# Reading an Antibody Interface on a Thioredoxin Reductase

The target is thioredoxin reductase from Flavobacteriaceae, in a chain that may be one domain of the protein.

Target sequence: MNTIDLYGADWCPDCQRAKAYLKENNIDFNFVDVDLDKEATAKVEDINKGKRIIPTIIINEKPYTNPDNSVLASVLGINEQGRVILYGADWCPDCQRAKVFTR

Starting binder, an antibody Fv with heavy chain (H:) and light chain (L:), each numbered sequentially: VH: QVQLVQSGAEVKKPGSSVKVSCKASGGSFSNYAMSWVRQAPGQGLEWMGGIFPVTGRTNYAQKFQGRVTITADESTSTAYMELSSLRSEDTAVYYCARLDKKTRALDFWGQGTLVTVSS VL: DIVMTQSPDSLAVSLGERATINCKSSQSLRDLFYEKDVLAWYQQKPGQPPKLLIYWASTRASGVPDRFSGSGSGTDFTLTISSLQAEDVAVYYCQQHLSEDATFGQGTKVEIK

This is the structural model for those sequences.
Amino acid sequence: MNTIDLYGADWCPDCQRAKAYLKENNIDFNFVDVDLDKEATAKVEDINKGKRIIPTIIINEKPYTNPDNSVLASVLGINEQGRVILYGADWCPDCQRAKVFTR
Amino acid sequence: QVQLVQSGAEVKKPGSSVKVSCKASGGSFSNYAMSWVRQAPGQGLEWMGGIFPVTGRTNYAQKFQGRVTITADESTSTAYMELSSLRSEDTAVYYCARLDKKTRALDFWGQGTLVTVSS
Amino acid sequence: DIVMTQSPDSLAVSLGERATINCKSSQSLRDLFYEKDVLAWYQQKPGQPPKLLIYWASTRASGVPDRFSGSGSGTDFTLTISSLQAEDVAVYYCQQHLSEDATFGQGTKVEIK
């Protein structure tokens, strides 16, 4: 099992995105609120060369600074089969595959 | 049980500064932020900013950036709001209010501090 | 900035009748992780500080009578007082705190007709 500590804050959009992605994929994690914990803030700053960059997510003792969802999927082995990809892009979220779309 | 007690009313001249205190009692200091909200006479509520006392991290509304300084002393459970370069438009009641991280709402409010700015 | 707009600005309701206050945000207030809207309602009686009534759009705060209810989602929210009492004369404010920069609606004054 993966050990996941997410250092972040409730108001941070990137934190909200990362937390939602993990939940959507049924991945448990420990949320550490850096606004309520001096030691957590110090740890994030130490990892990020003195900067408070959130989310900082520690996965199996390895830190990832503000990883996007594709990095999370790769590191955690999240299977994204079944997602519809049109022209290898996500430019049409409501688009259904049509017979003539491929050109 | 949770109480927020603010310092008394003040009369200030334009161009001066005011510092209002807010002492918290009866609750955990480590699980909340302190927000400051003002209300001009006959007007609505206006959020000014807040502080997380444990870490000292602040955030200010854009309108007040550069004029407001919010601080906290965790050992005395007291937060402070200082507003500089006062103008007559800053005449208002200033409230502190506790942000509960679980509800993300202002669950307890101080009694308010009237600051009057007049020549 | 998330702008909060209330309607109406004032409302006169007979004792025992329903009062309805609307609040609209300029963008969704949905917290994607909690799957709830970060919207609160406050009551401010004359000469008093505000008091929290509703948080997460629809959850009553401790000690708030059940005649107060919150509803709505996304950008459109409603505070309902099912049977107005004399002590409910106040100004009511909605507030978002999805972002760190909280914002209030302009307020709705409720009076007895």

Every structure and outcome described here is a computed prediction; none comes from a laboratory measurement.

## CDR-H2 at position 55

The first mutant carries one edit, H:p.Thr55Gly, in CDR-H2. In the starting design, which is the first incumbent, the side chain of H:Thr55 hydrogen-bonds to the backbone of target Asp35 and rests against target Asp35 and Asp37, all in a loop. The edit is predicted to destabilize the complex, so the incumbent stays. H:Gly55 keeps only glancing contact with target Asp35 and Lys38. New contacts appear elsewhere, including a salt bridge from H:Glu74 to target Lys38, while H:Arg57 no longer lies against target Arg52. The likely reason for the loss is that glycine has no side chain with which to make the hydrogen bond.

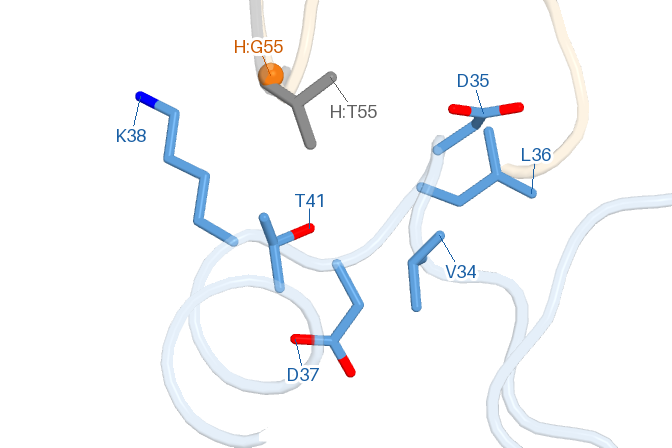
Close-up of H:p.Thr55Gly, with the old side chain in gray, the new one in orange and target residues Val34 to Lys38 and Thr41 in blue. In every panel, a dashed line is a polar contact in that particular model; a bond that most other predictions lack is treated as absent in the text.

The next mutant combines H:p.Thr55Ala + H:p.Arg104Lys + L:p.Leu98Ser. H:Thr55 has the contacts just described. In CDR-H3, H:Arg104 lies against target Asp10, and in CDR-L3, L:Leu98 grazes target Trp11 and Gln16. The predicted effect is strongly negative, and the incumbent is kept. The model finds no placement reliable enough to read new contacts from. Alanine lacks the hydroxyl that threonine uses here, which may contribute, but the three edits cannot be separated.

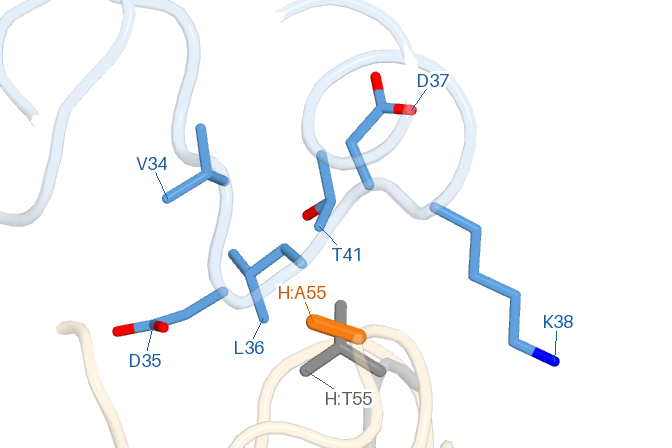
Close-up of H:p.Thr55Ala beside target residues Val34 to Lys38 and Thr41.

In another triple mutant, H:p.Thr55Asp + L:p.His97Leu + L:p.Leu98Trp, an acid replaces H:Thr55 and two CDR-L3 residues become more hydrophobic or larger. L:His97 has no lasting contact with the target in the incumbent, and L:Leu98 grazes target Trp11 and Gln16. This combination is computed to be highly unfavorable and is not carried forward. Its binding position is too uncertain for contacts to be assigned. One plausible contributor is charge: an aspartate at 55 would bring a negative group toward target Asp35 and Asp37. The light-chain edits may matter just as much.

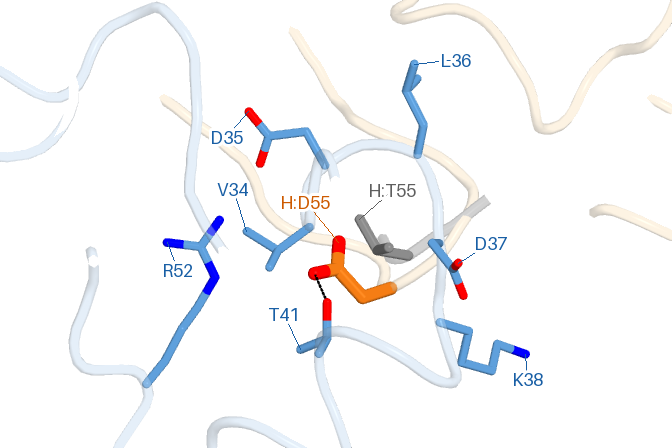
Close-up of H:p.Thr55Asp, with target residues Val34 to Lys38, Thr41 and Arg52 drawn.

## CDR-H2 and CDR-L1 together

The next mutant is H:p.Arg57Val + L:p.Glu35Arg. In the incumbent, H:Arg57 forms a salt bridge with target Asp35 and also lies against target Arg52, a residue of like charge. L:Glu35, in CDR-L1, brushes target Lys23 on a helix. Together the edits are predicted to diminish binding, and the incumbent remains in place. H:Val57 still touches target Arg52, but the salt bridge is gone, and L:Arg35 has no steady contact. H:Phe52 gains target Leu36 as H:Val54 loses it, and H:Lys101 reaches target Trp11 and Asp35. A likely cost is that valine cannot pair with an acid, though the light-chain charge reversal may share the blame.

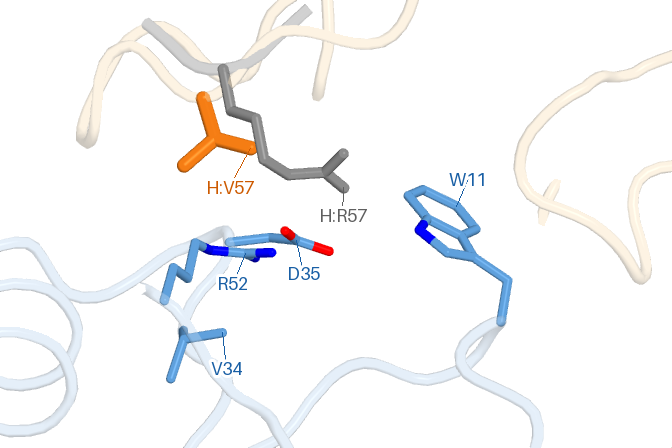
Close-up of H:p.Arg57Val near target residues Trp11, Val34, Asp35 and Arg52.

Position 55 changes again in H:p.Thr55Phe + L:p.Phe33Leu + L:p.Glu35Ile. Besides the H:Thr55 contacts, the incumbent has L:Phe33 resting against target Lys19, Lys23 and Phe29 while its backbone hydrogen-bonds to target Lys23. L:Glu35 brushes that same lysine. The mutant is predicted to destabilize the complex by a wide margin, so all three edits are dropped. No dependable arrangement emerges from the model. Phenylalanine is bulky and cannot replace threonine's hydrogen bond, a reasonable partial explanation, but two CDR-L1 residues change as well.

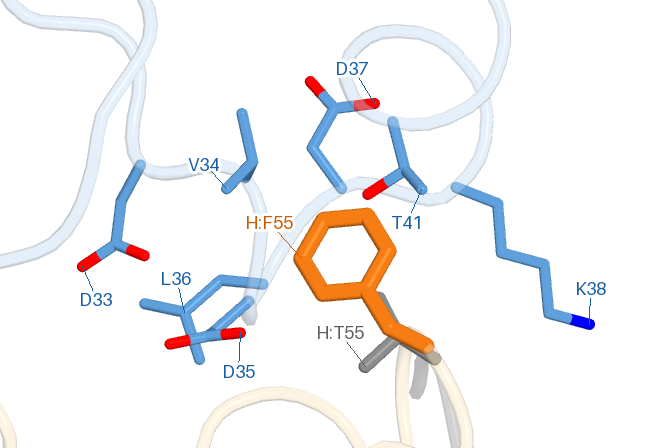
Close-up of H:p.Thr55Phe, the mutant laid onto the earlier design's pose, with target residues Asp33 to Lys38 and Thr41.

A long, basic side chain enters at the same position in H:p.Thr55Arg + H:p.Arg104Asn + L:p.Leu32Ser. In the incumbent, H:Arg104 lies against target Asp10 and L:Leu32 lightly touches target Ala20. Binding is again predicted to diminish greatly, and the incumbent holds. The new contacts cannot be read with confidence. Arginine at 55 could in principle meet the nearby acids, but it is much larger than threonine, and size may be part of the problem. The other two edits leave that unproven.

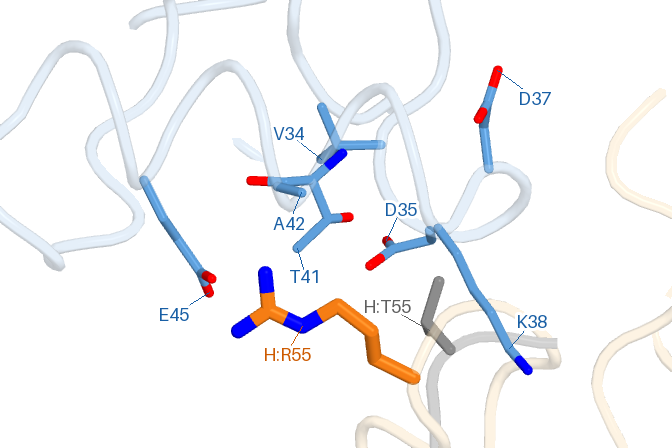
Close-up of H:p.Thr55Arg, the mutant laid onto the earlier design's pose, with target residues Val34, Asp35, Asp37, Lys38, Thr41, Ala42 and Glu45.

## CDR-H2 at position 57

The next mutant is H:p.Ser30Trp + H:p.Arg57Phe + H:p.Leu99Gln. H:Ser30, in CDR-H1, just reaches target Leu36, and H:Leu99, in CDR-H3, has no lasting target contact. H:Arg57 holds its salt bridge with target Asp35 beside target Arg52. The combination is computed to be unfavorable, leaving the incumbent as it was. H:Phe57 lies against target Thr41 and Arg52, while neither H:Trp30 nor H:Gln99 settles on the target. Phenylalanine supplies surface but no polar partner for target Asp35, which may account for some of the loss.

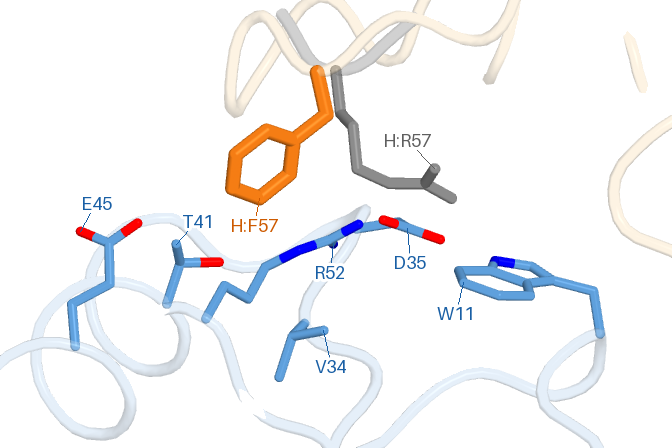
Close-up of H:p.Arg57Phe with target residues Trp11, Val34, Asp35, Thr41, Glu45 and Arg52.

H:p.Arg57His is a single edit at this position, replacing the same salt-bridging arginine. It is predicted to boost binding, and H:His57 becomes part of the new incumbent. Histidine hydrogen-bonds to both target Asp35 and target Arg52 and rests against target Thr41 and Arg52. The likely advantage is that its ring is both polar and aromatic, and it usually carries less positive charge than arginine beside target Arg52. Valine and phenylalanine, each seen in a mixed mutant, offer no such polar contacts.

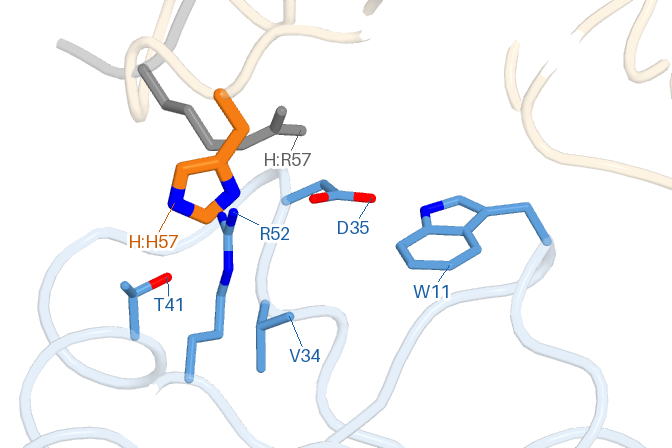
Close-up of H:p.Arg57His with target residues Trp11, Val34, Asp35, Thr41 and Arg52.

## CDR-L1 against the target helix

The next mutant is H:p.Tyr32Phe + H:p.Leu99Tyr + L:p.Phe33Tyr. H:Tyr32 skims target Leu36, H:Leu99 has no steady target contact, and L:Phe33 lies on target Lys19, Lys23 and Phe29 with its backbone hydrogen bond to target Lys23. The predicted effect is positive, and all three edits join the incumbent. L:Tyr33 keeps every contact of the phenylalanine, H:Phe32 still skims target Leu36, and H:Tyr99 remains off the target. The contacts therefore do not explain the gain, nor do they show which edit is responsible. They do show that tyrosine fits where phenylalanine did.

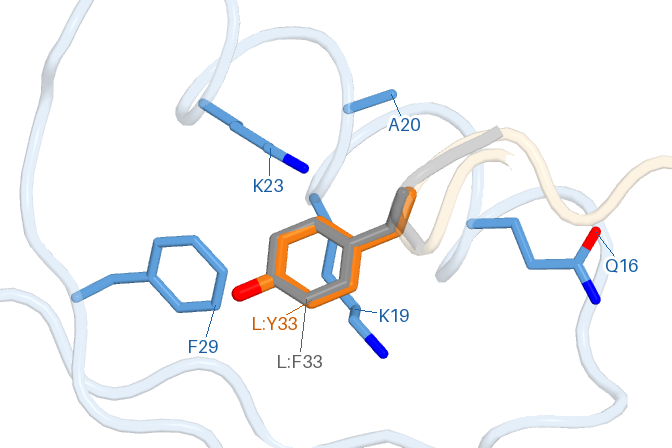
Close-up of L:p.Phe33Tyr with target residues Gln16, Lys19, Ala20, Lys23 and Phe29.

## CDR-H2 at position 52

H:p.Phe52Tyr is a single edit. In the incumbent, H:Phe52 lies against target Asp35 and Leu36. The mutant is predicted to leave binding essentially unchanged, so the incumbent is retained. H:Tyr52 touches the same two residues. The aromatic ring is conserved, and the added hydroxyl makes no recorded hydrogen bond, which fits the flat result.

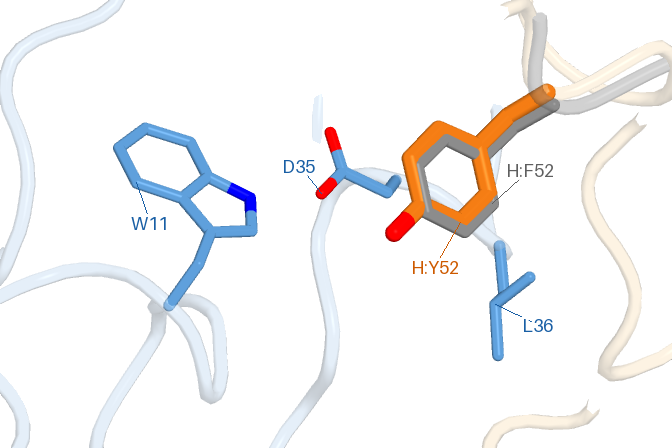
Close-up of H:p.Phe52Tyr with target residues Trp11, Asp35 and Leu36.

H:p.Phe52His places a smaller, more polar ring at the same site, where the phenylalanine meets target Asp35 and Leu36. Again the computed change is negligible, and the edit is not adopted. H:His52 stays against target Asp35 but gives up its contact with target Leu36. An aromatic ring beside target Asp35 may be enough here, since all three side chains provide one.

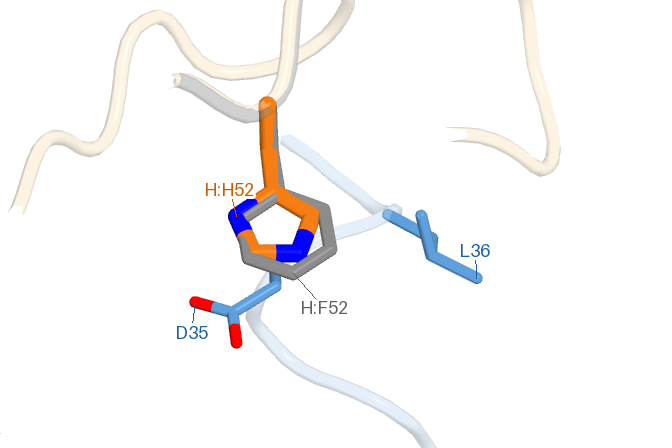
Close-up of H:p.Phe52His with target residues Asp35 and Leu36.

## The CDR-H1 and CDR-L3 edges

The next mutant is H:p.Asn31Lys + H:p.Val54Ala + L:p.Ser99Gly. H:Asn31 makes slight contact with target Leu36, H:Val54 rests on that leucine more firmly, and L:Ser99 makes slight contact with target Trp11. The complex is predicted to be about as stable as before, and the incumbent stands. All three new residues keep their predecessors' partners, and the backbone of L:Leu98 gains a hydrogen bond to target Gln16. Alanine is smaller than valine but still nonpolar, which may be why target Leu36 accepts it.

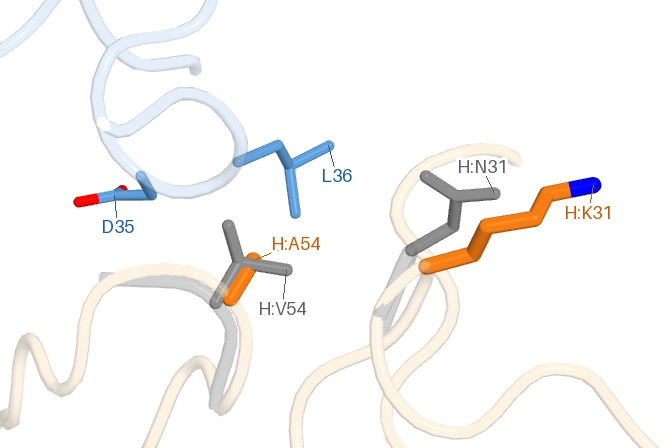
Close-up of H:p.Val54Ala and H:p.Asn31Lys, the old binder laid onto the new pose, with target residues Asp35 and Leu36.

The same two edges change in H:p.Asn31Leu + L:p.Ser99Pro. As before, H:Asn31 has light contact with target Leu36 and L:Ser99 with target Trp11. This mutant is predicted to destabilize the complex severely, and the incumbent is unchanged. Yet L:Pro99 lies against target Trp11 and Pro13, H:Leu31 keeps its light contact, and H:Arg104 gains a salt bridge with target Asp10. The contacts do not account for the drop. Proline's rigidity may disturb the CDR-L3 loop, but H:Leu31 could also contribute.

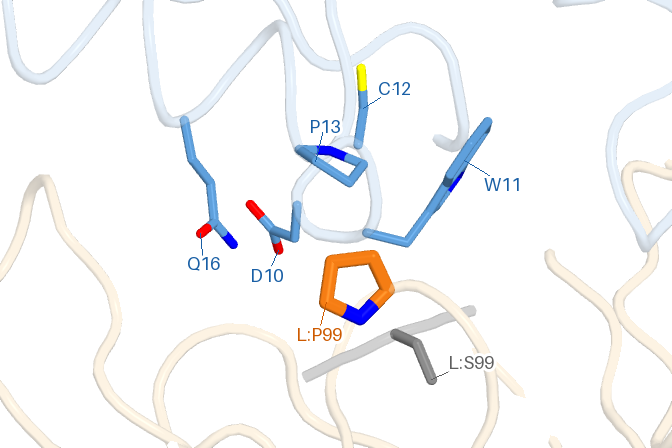
Close-up of L:p.Ser99Pro with target residues Asp10, Trp11, Cys12, Pro13 and Gln16.

## CDR-H2 in combination

H:p.Phe52Tyr + H:p.Val54Ala changes two neighbors that both touch target Leu36, with H:Phe52 also on target Asp35. The predicted effect is neutral, so neither edit is carried forward. H:Tyr52 and H:Ala54 keep the contacts of the residues they replace. An aromatic ring at 52 and a small nonpolar group at 54 appear sufficient together.

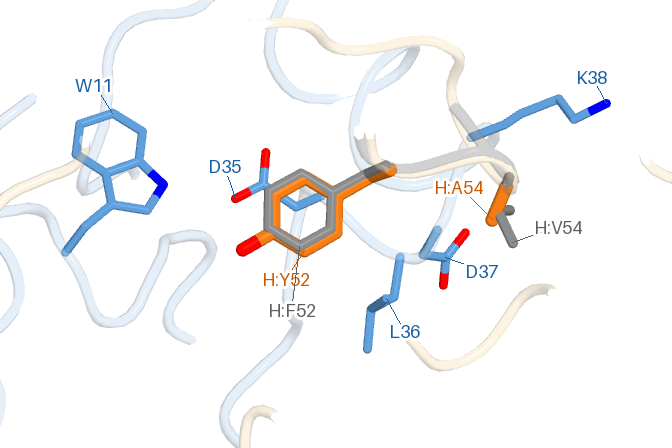
Close-up of H:p.Phe52Tyr and H:p.Val54Ala with target residues Trp11, Asp35, Leu36, Asp37 and Lys38.

The next mutant is H:p.Phe52Tyr + H:p.His57Arg + L:p.Ser99Gln. It removes H:His57, which hydrogen-bonds to target Asp35 and Arg52, along with H:Phe52 and the light touch of L:Ser99 on target Trp11. Predicted binding stays level with the incumbent, which is kept. H:Arg57 regains the salt bridge with target Asp35, touches target Trp11 and again sits near the like charge of target Arg52. H:Tyr52 and L:Gln99 keep the earlier contacts, while L:Glu100 now lies close to the like-charged target Asp35. Why arginine costs nothing here is unclear; the accompanying edits may offset it.

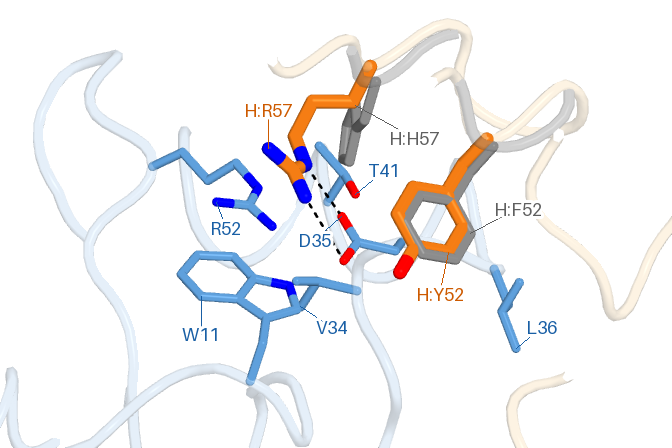
Close-up of H:p.His57Arg and H:p.Phe52Tyr with target residues Trp11, Val34, Asp35, Leu36, Thr41 and Arg52.

H:p.Ala33Lys + H:p.Phe52Tyr joins a CDR-H1 edit to the tyrosine at 52. H:Ala33 has no steady contact with the target, and H:Phe52 rests on target Asp35 and Leu36. The pair is computed to be favorable, and both edits enter the incumbent. H:Tyr52 keeps its two partners, and H:Lys33 makes no steady target contact. Since H:p.Phe52Tyr alone is predicted to be neutral, the lysine probably matters, alone or together with the tyrosine. Its positive charge might favor this acidic area, but no direct contact supports that idea.

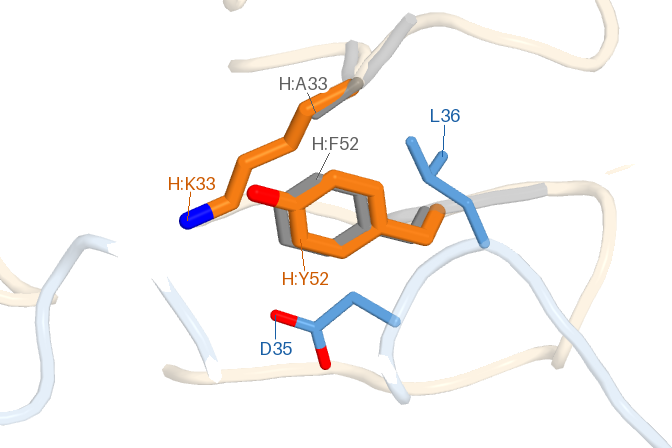
Close-up of H:p.Phe52Tyr and H:p.Ala33Lys with target residues Asp35 and Leu36.

## CDR-H1 and CDR-L3 beside the new CDR-H2

The next mutant is H:p.Ser30Asn + H:p.Asn31Lys + L:p.Ser99Gly. H:Ser30 and H:Asn31 each touch target Leu36 lightly, as L:Ser99 does target Trp11. The combination is predicted to neither help nor harm, so the incumbent is not replaced. All three positions keep their slight contacts. H:Glu74 gains a salt bridge with target Lys38, and H:Arg104 a hydrogen bond to the backbone of target Asp10, without a predicted benefit overall. Such light contacts probably leave these sites tolerant of modest changes.

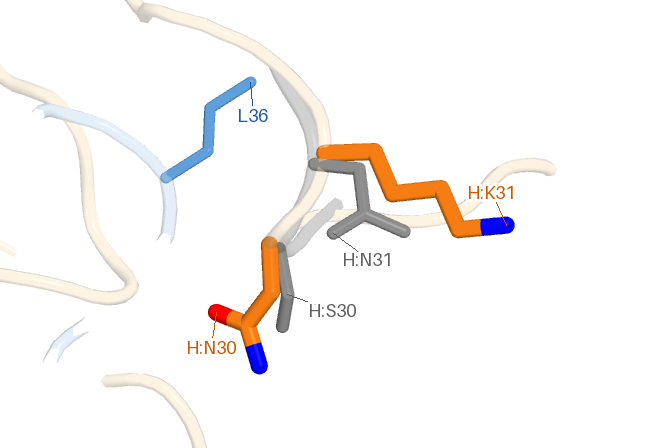
Close-up of H:p.Ser30Asn and H:p.Asn31Lys with target residue Leu36.

H:p.Met34Tyr + L:p.Ser99Gly changes a CDR-H1 residue with no steady target contact and the CDR-L3 serine that lightly meets target Trp11. The computed outcome matches the incumbent, which stays. H:Tyr34 also makes no steady contact, L:Gly99 keeps the slight one, and H:Arg104 again hydrogen-bonds to the backbone of target Asp10. With so little changed at the edited sites, a flat result is unsurprising.

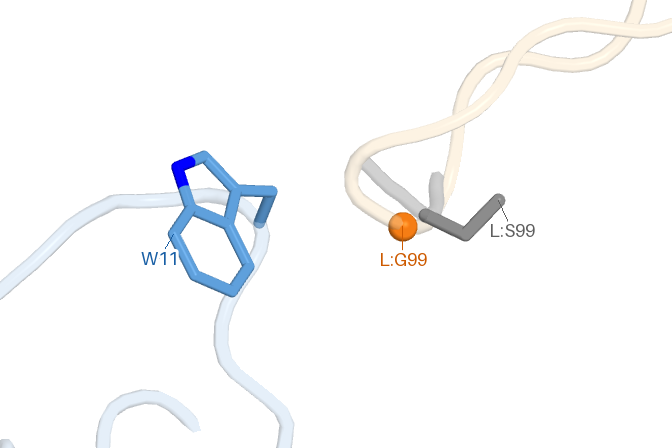
Close-up of L:p.Ser99Gly with target residue Trp11.

## The final complex

The best design overall is the incumbent formed by H:p.Ala33Lys + H:p.Phe52Tyr. It also carries H:p.Arg57His, H:p.Tyr32Phe, H:p.Leu99Tyr and L:p.Phe33Tyr, and is predicted to bind far better than the starting design.

Final binder sequence: VH: QVQLVQSGAEVKKPGSSVKVSCKASGGSFSNFKMSWVRQAPGQGLEWMGGIYPVTGHTNYAQKFQGRVTITADESTSTAYMELSSLRSEDTAVYYCARYDKKTRALDFWGQGTLVTVSS VL: DIVMTQSPDSLAVSLGERATINCKSSQSLRDLYYEKDVLAWYQQKPGQPPKLLIYWASTRASGVPDRFSGSGSGTDFTLTISSLQAEDVAVYYCQQHLSEDATFGQGTKVEIK

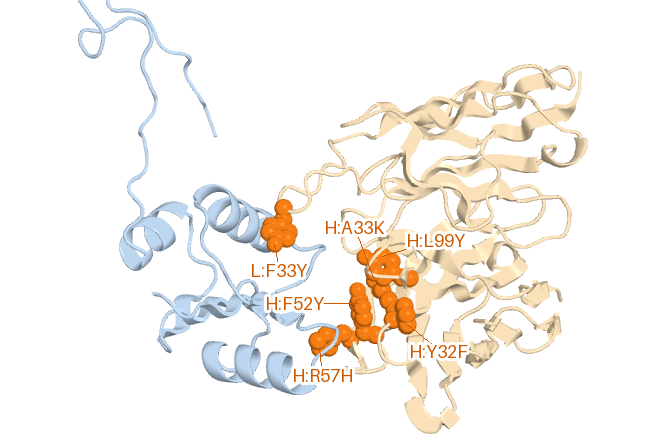
The whole final complex, with the target in pale blue, the binder in pale orange and the side chains that differ from the start as orange spheres.

## What this target wants from a binder

The predictions favor a CDR-H2 that fits closely over target Asp35, Leu36 and Asp37. Position H:55 should stay threonine, a small side chain that can hydrogen-bond to the backbone of target Asp35. Glycine alone is predicted to be worse, and alanine, aspartate, phenylalanine and arginine all appear in mutants predicted to be much worse, although always with other edits.

Position H:57 needs a polar group that can engage target Asp35 beside target Arg52. Histidine is the best supported, arginine is workable in one combination, and the purely nonpolar valine and phenylalanine are best avoided. Position H:52 suits an aromatic ring, with phenylalanine, tyrosine and histidine nearly interchangeable. Position H:54 needs a small nonpolar side chain to meet target Leu36; valine and alanine both serve.

On the light chain, an aromatic residue at L:33 covers target Lys19, Lys23 and Phe29. Tyrosine keeps all of phenylalanine's contacts, while leucine appears only in a poorly ranked mixture. An acid at L:35 suits target Lys23, with which L:Glu35 forms a salt bridge in the final model; arginine and isoleucine there occur only in unfavorable combinations. H:Lys101, which pairs with target Asp10 and Asp33, and L:Glu100, which rests against target Trp11, are never varied, so keeping them is prudent rather than proven.

At the edges, H:31 accepts lysine and L:99 accepts glycine or glutamine in mixed mutants with flat predictions. Proline at L:99 and leucine at H:31 call for caution, since together they are predicted to be very harmful. Lysine at H:33 is worth keeping alongside H:Tyr52, even though its benefit has no visible contact behind it. Added contacts alone are a poor guide: several mutants gain them without any predicted improvement.